# Substitutions at a nanobody's interface with a dehydratase

The nanobody covered two neighbouring surfaces of 4a-hydroxytetrahydrobiopterin dehydratase from Candidatus Amesbacteria. One was a glutamate-rich helix bearing a tryptophan, and the other was a patch of loop and strand near the amino terminus.

Target sequence: MVDDWKPEKGKLVRELILEDFDAAVKLVNRIAVIAGELDHHPDIRIYDYKKLRIELYSHKEKRVTEKDWELAQRIEELLQFNGGQVKA

Starting nanobody: QVQLQESGGGLVQPGGSLRLSCAASGSNFTILFMGWYRQVPGKERELVATITRGGDTMFADSARGRFTISRGNAKNTVYLQMNNLKPEDTAVYYCWSVALGSPKPITWGQGTQVTVSS

Predicted complex (target, then binder):
């Protein structure tokens, strides 16, 4: 499991393993608040019970833009503050 | 507060090479992303290259295959090696970073001029 943001096919991707499904849903809700504040939304998938995949990409521009970099920073600050990652 | 300082710009002939450097300084920060944008007067800044905390890289199509981005031994320095330069590469090149613990999502350098003259 990758413990950082990674470029994949022109998108910026973050993969996380959380404690359980409830933790994943709670994190998604916090990310949704950030997305609303920035008026810029990620693609998000909860899968395999407690795994969370976040993809950042600007569909209008068809590339990663400054809005995506800002969203990544806000999400990463949230992860460090709230401990959204379990594995070292 | 992250501060960025670029260097290495200048005048070069088509087909030539330049190496840009960017040093990050400040207190209590962790760099999440670092890289280069460029701006031609009258146009929006465009991404050239980025490098993640983990060393993964991303390039604009116009730079792919001609430019490389790397991190220096000091970890807070990033280099852009630009080869086979074309007149279209003429722009002000800005170092930029995204840092955790920074009050702003993106920090920009002052810019360094690259001119490719035919």
């Amino acid at each position: 499991m990758v413990d950082d943001w990674k470029p994949e096919k022109g998108k910026l991707v973050r993969e996380l393993i959380l404690e359980d499904f409830d933790a994943a849903v709670k994190l998604v809700n916090r990310i949704a608040v950030i997305a609303g504040e920035l008026d810029h939304h990620p693609d998000i998938r909860i899968y395999d019970y407690k795994k969370l995949r976040i993809e950042l990409y600007s569909h209008k521009e068809k590339r990663v833009t400054e809005k995506d970099w800002e969203l990544a920073q806000r999400i990463e600050e949230l992860l460090q503050f709230n401990g959204g990652q379990v594995k070292a | 507060q992250v501060q960025l300082q670029e260097s290495g710009g200048g005048l070069v002939q088509p087909g030539g090479s330049l190496r840009l450097s960017c040093a990050a300084s400040g207190s209590n920060f962790t760099i999440l992303f670092m890289g280069w944008y460029r701006q031609v007067p009258g146009k929006e800044r465009e991404l050239v290259a980025t490098i993640t905390r983990g060393g993964d890289t991303m390039f604009a199509d116009s730079a792919r295959g001609r430019f490389t981005i790397s991190r220096g031994n000091a970890k807070n320095t990033v280099y852009l090696q630009m080869n086979n330069l074309k007149p279209e590469d003429t722009a002000v090149y800005y170092c930029w970073s995204v840092a955790l613990g920074s009050p702003k999502p993106i920090t920009w350098g002052q810019g360094t001029q690259v001119t490719v003259s035919s």

All structures and changes in binding were computed, not measured. Residues are numbered sequentially along each chain, without an antibody numbering scheme. Each mutant was compared with its parent sequence, the best design up to that point.

## The CDR loops across both surfaces

Arg53Asn replaced a CDR2 arginine that formed salt bridges with target Asp4 and Glu76 while lying near the like charge of target Arg14. Against the parent sequence, this mutant lost on predicted affinity and was dropped. The asparagine only grazed Asp4, suggesting that the lost contacts outweighed any relief from repulsion.

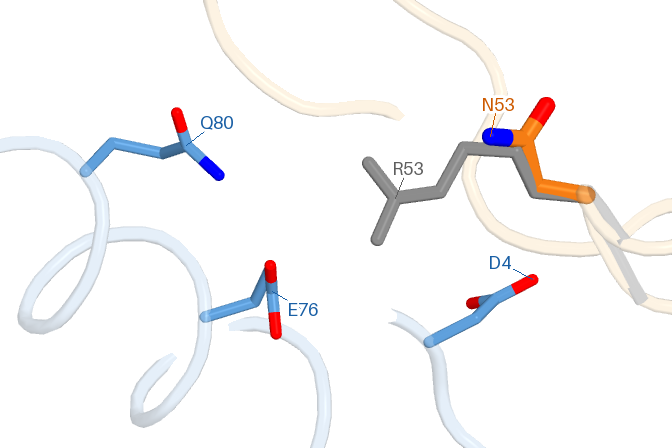
Arg53Asn, with the old side chain gray, the new one orange, and target Asp4, Glu76 and Gln80 blue. In every panel, a dashed line is a polar contact in that particular model; a bond that most other predictions lack is treated as absent in the text.

Lys104His changed a CDR3 residue that had no lasting contact with the target. Carrying it, the nanobody was predicted to bind much like the parent sequence, and lysine stayed. Histidine found no steady partner either, which probably explained the tie.

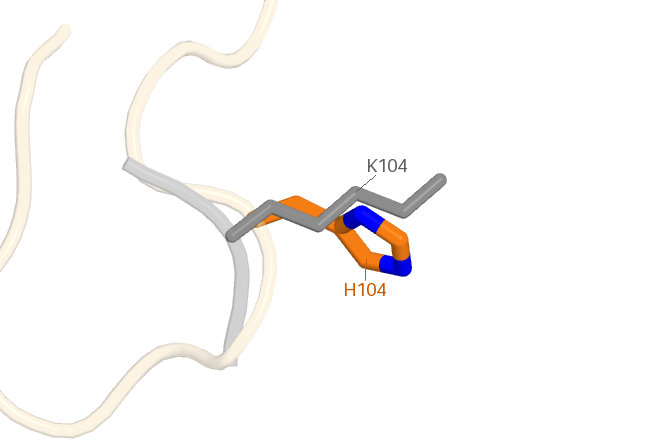
Lys104His, with no target residue near enough to draw.

Phe33Ile altered CDR1, where the phenylalanine sat among target Trp5, Leu12, Trp69 and Ala72, bridging both surfaces. With this substitution, the nanobody was expected to grip far more loosely than the parent sequence, so phenylalanine was kept. The mutant could not be placed reliably on the target. A smaller, branched side chain presumably could not fill the hydrophobic space as the flat ring had.

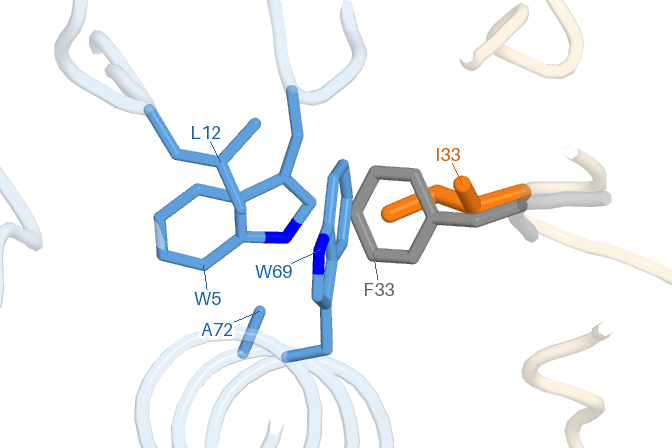
Phe33Ile among target Trp5, Leu12, Trp69 and Ala72.

## The helix and the interface rim

Val98Asn put an amide where a CDR3 valine rested against target Gln73. The mutant tied with the parent sequence on predicted affinity and was not retained. Asn98 hydrogen-bonded to the backbone of target Trp69, and other contacts formed, but binder Leu32 and Trp108 let go of target Trp5 and Glu66, respectively. Gains and losses may have cancelled.

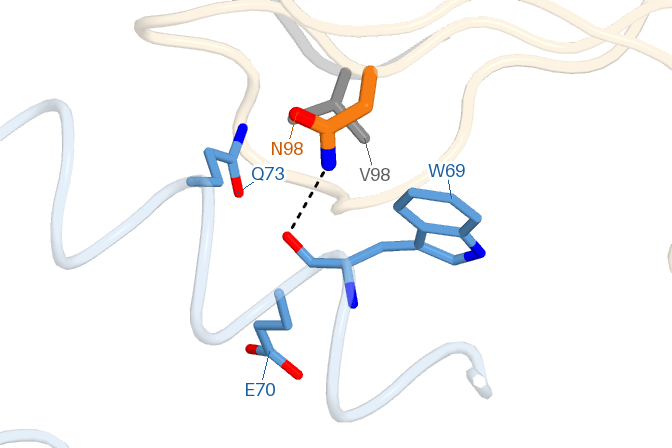
Val98Asn beside target Trp69, Glu70 and Gln73.

Pro105Gly removed a CDR3 ring that leaned on target Glu70. Carrying glycine, the nanobody was predicted to be a stronger binder, and it became the parent sequence. The Gly105 backbone hydrogen-bonded to target Gln73, and neighbouring Lys104 now touched target Arg74. Binder Arg53 gained a backbone hydrogen bond to target Asp4, while binder Gly101 lost one to target Glu77. Glycine is flexible and has the backbone NH that proline lacks, so it probably let the loop settle better against the helix.

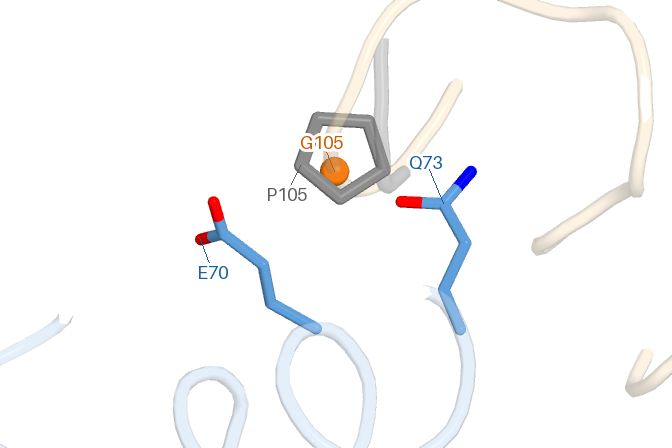
Pro105Gly beside target Glu70 and Gln73.

Thr30Ile changed a CDR1 threonine that had no steady partner. Once it was made, the modelled grip was about as tight as that of the parent sequence, which was retained. Isoleucine reached Val86, Lys87 and Ala88 at the target's carboxyl terminus. Chain ends are often mobile, which may be why these contacts counted for little.

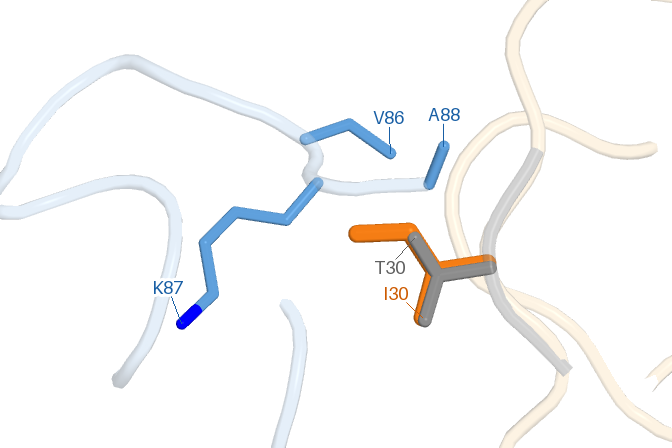
Thr30Ile beside target Val86, Lys87 and Ala88.

Asn28Asp added a negative charge at another CDR1 position without stable target contacts. Predicted affinity was level with the parent sequence, and asparagine stayed. The aspartate also remained unengaged, and binder Arg53 lost its backbone hydrogen bond to target Asp4 at no evident cost.

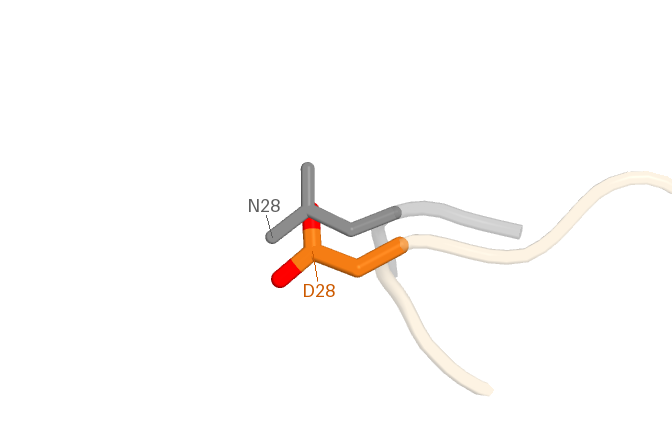
Asn28Asp, with no target residue close enough to show.

Lys104His was tried again, now that the lysine lay against the similarly charged target Arg74. Carrying histidine, the nanobody was predicted to bind more strongly, and this mutant became the parent sequence. His104 pressed against target Glu70 and Arg74 and hydrogen-bonded to Glu77, while binder Leu32 picked up target Gln73. A mostly neutral ring likely eased the repulsion while adding contacts. The same substitution had tied before Pro105Gly, so its value apparently depended on glycine bringing this position to the helix.

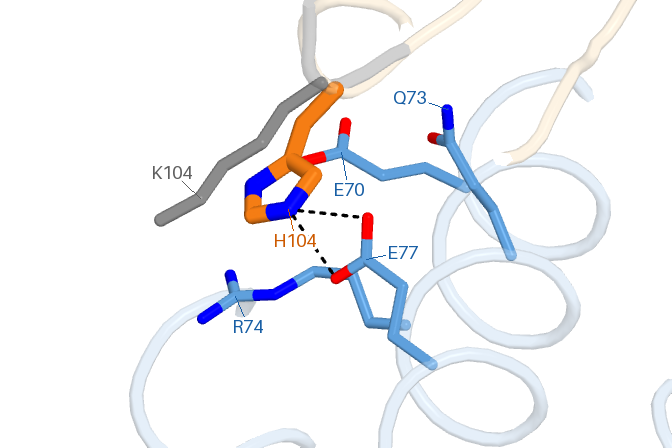
Lys104His among target Glu70, Gln73, Arg74 and Glu77.

## CDR2 on the amino-terminal patch, CDR3 on the helix

Thr52Phe enlarged a CDR2 residue that touched only target Pro7. Once it was made, the nanobody was expected to hold the target more tightly, and the substitution entered the parent sequence. The ring spread across target Trp5, Lys6, Pro7 and Leu12. Binder Phe33 gave up Leu12 and binder Gly54 lost a backbone hydrogen bond to target Asp4, while binder Arg53 no longer lay near target Arg14. Covering more nonpolar surface was the likeliest source of the gain.

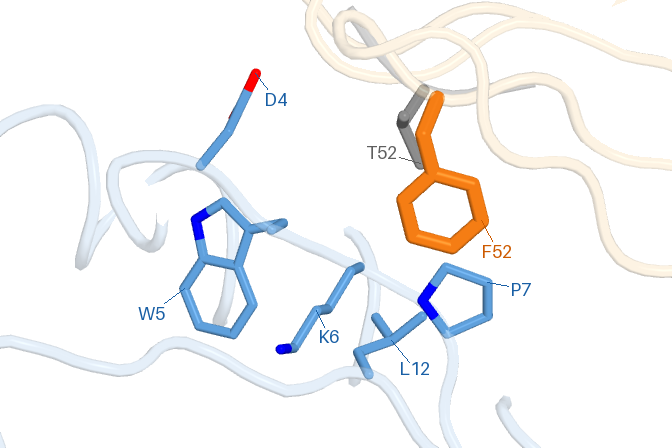
Thr52Phe beside target Asp4, Trp5, Lys6, Pro7 and Leu12.

Ile106Leu moved the branch point of a CDR3 side chain lying against target Glu66 and Trp69. The mutant matched the parent sequence in computed affinity and was set aside. Leucine kept both contacts, and binder Phe52 also reached Trp69. The site seemed to accept either aliphatic shape.

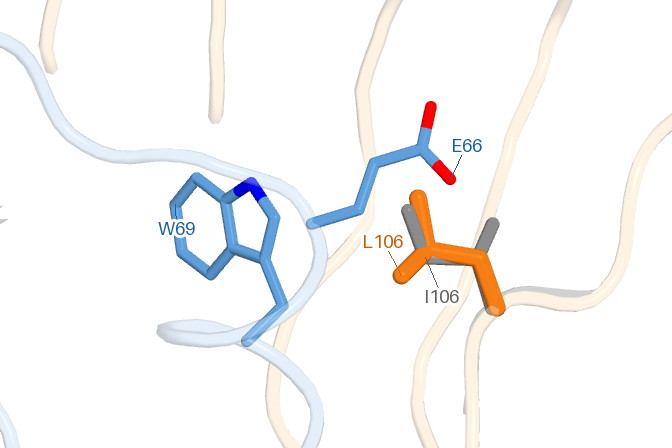
Ile106Leu beside target Glu66 and Trp69.

Ser102Asn lengthened a CDR3 residue that only brushed target Gln73 and Glu77. With asparagine, predicted binding was much the same, and the parent sequence stood. The contact remained glancing, probably too slight for the amide to matter.

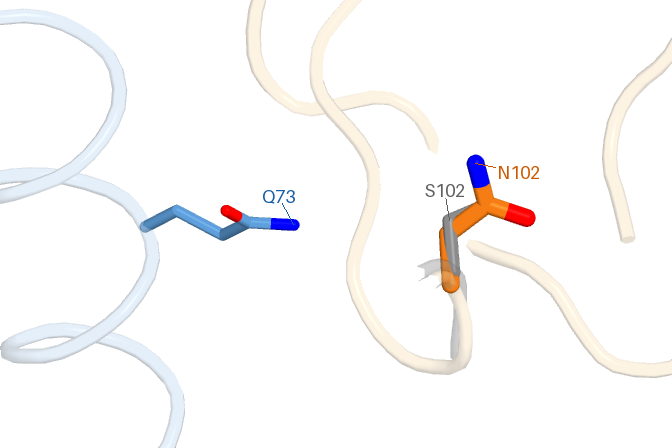
Ser102Asn near target Gln73.

Arg53His replaced the CDR2 arginine that still paired with target Asp4 and Glu76. After this substitution, the expected grip was about as tight as that of the parent sequence, and arginine stayed. Histidine lay against Asp4 and hydrogen-bonded to it, and binder Gly54 regained its backbone bond there. These contacts may have made up for the missing salt bridges.

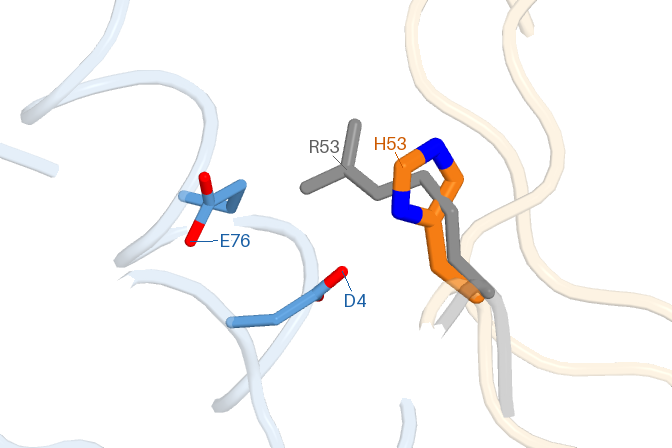
Arg53His beside target Asp4 and Glu76.

Ser102Ala removed the hydroxyl from the serine skimming target Gln73 and Glu77. Against the parent sequence, the mutant drew level on predicted affinity and was not adopted. Alanine skimmed the same residues, suggesting that the hydroxyl contributed little.

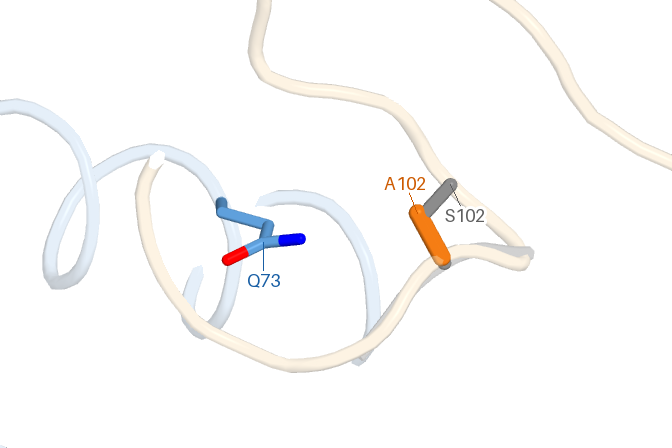
Ser102Ala near target Gln73.

## Around the target's acidic side chains

Trp96Arg put a positive charge where a CDR3 tryptophan rested on target Trp69. Carrying arginine, the nanobody was predicted to be a weaker binder than the parent sequence, so tryptophan remained. Arg96 still touched Trp69 and formed a salt bridge with target Glu66, which also gained a hydrogen bond from binder Tyr37. However, binder Leu47 lost Trp69, and binder Leu32 and Pro103 lost their contacts with target Gln73. The new polar bonds apparently could not replace the broad aromatic ring and the fit it supported.

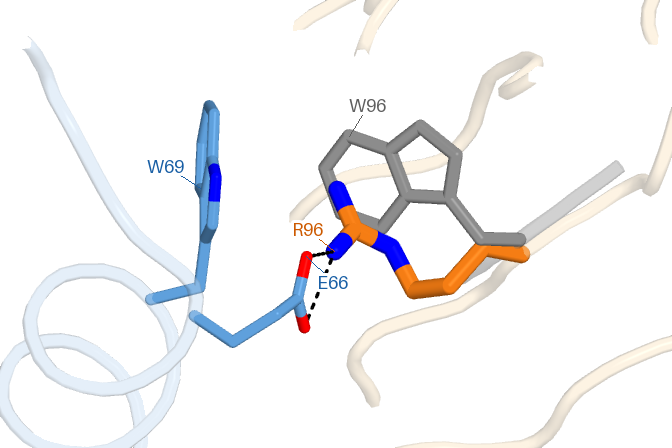
Trp96Arg beside target Glu66 and Trp69.

His104Tyr exchanged the ring that touched target Glu70 and Arg74 and hydrogen-bonded to Glu77. With tyrosine in place, the modelled hold was about as firm, and the parent sequence was unchanged. Tyrosine preserved those interactions and also leaned on Glu77, so either hydrogen-bonding ring seemed suitable.

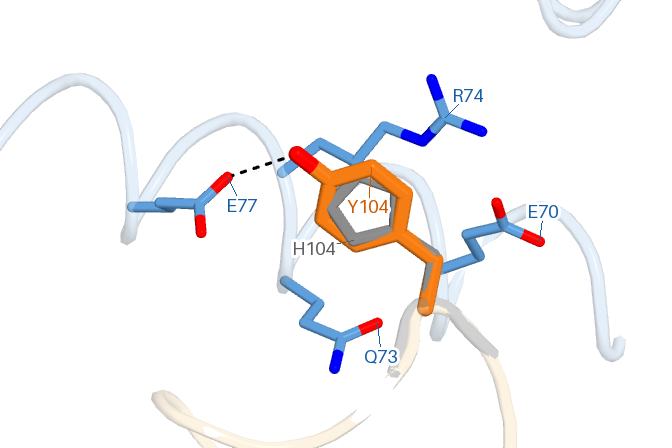
His104Tyr among target Glu70, Gln73, Arg74 and Glu77.

Arg53Lys substituted another basic residue for the arginine bridging target Asp4 and Glu76. This mutant tied with the parent sequence on computed affinity and was not carried forward. Lysine kept its packing and salt bridge with Asp4 but lost Glu76. Together with histidine and asparagine, this pointed to Asp4 as the more important partner, although asparagine had been tested in an earlier parent sequence.

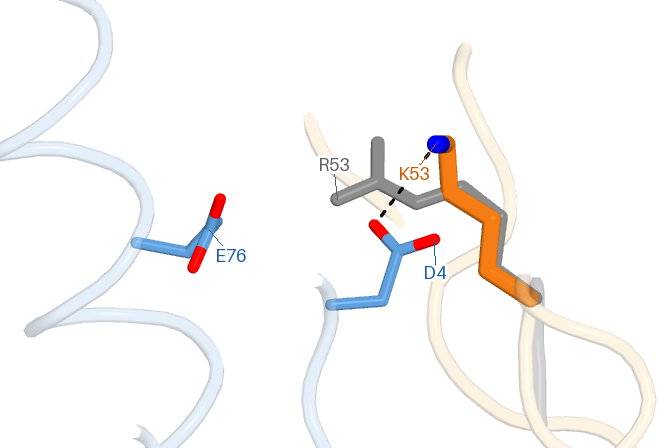
Arg53Lys beside target Asp4 and Glu76.

Ser102Tyr placed a large ring where serine lightly touched target Gln73 and Glu77. Carrying it, the nanobody was predicted to bind about as well as the parent sequence, and serine was kept. Tyrosine made no lasting target contact. Binder Gly101 gained backbone hydrogen bonds to Gln73 and Glu77, and binder His104 reached Gln73, so the contacts alone did not explain the tie.

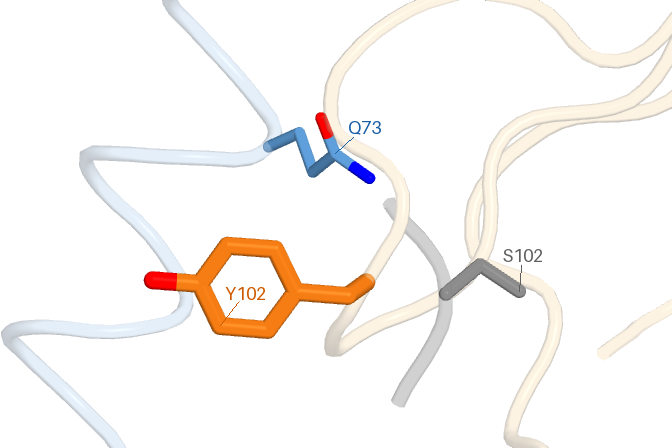
Ser102Tyr near target Gln73.

## The interface as a whole

The best design combined Pro105Gly, Lys104His and Thr52Phe. It was predicted to bind far better than the starting nanobody, and its interface was modelled with confidence.

Final sequence: QVQLQESGGGLVQPGGSLRLSCAASGSNFTILFMGWYRQVPGKERELVATIFRGGDTMFADSARGRFTISRGNAKNTVYLQMNNLKPEDTAVYYCWSVALGSPHGITWGQGTQVTVSS

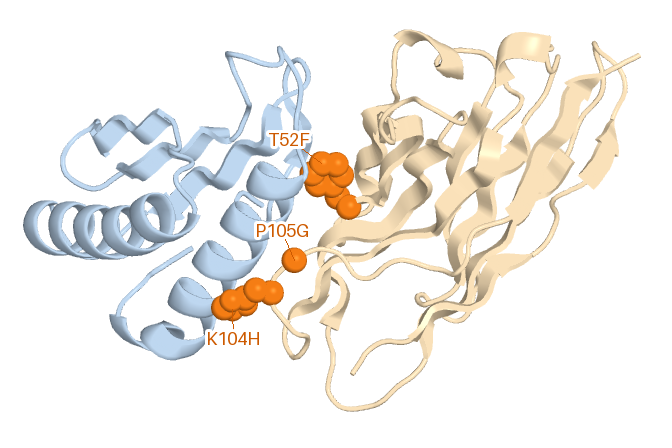
The final complex, with the target pale blue, the binder pale orange, and side chains that differ from the start as orange spheres.

The predictions favored aromatic side chains at binder positions 33, 52 and 96, covering the nonpolar surface of target Trp5, Pro7, Leu12 and Trp69. Along the helix, they favored glycine at binder position 105, whose backbone met target Gln73, together with histidine or tyrosine at 104 to lie beside target Arg74 and hydrogen-bond to Glu77. Binder position 53 appeared to need a firm polar contact with target Asp4, which arginine, lysine or histidine supplied, and position 106 accepted isoleucine or leucine. The substitutions tried at binder positions 28, 30, 98 and 102 offered no predicted gain.

The binder changes to avoid, on these predictions, were replacing Phe33 with isoleucine, trading Trp96 for arginine even with a salt bridge on offer, and shortening Arg53 to asparagine.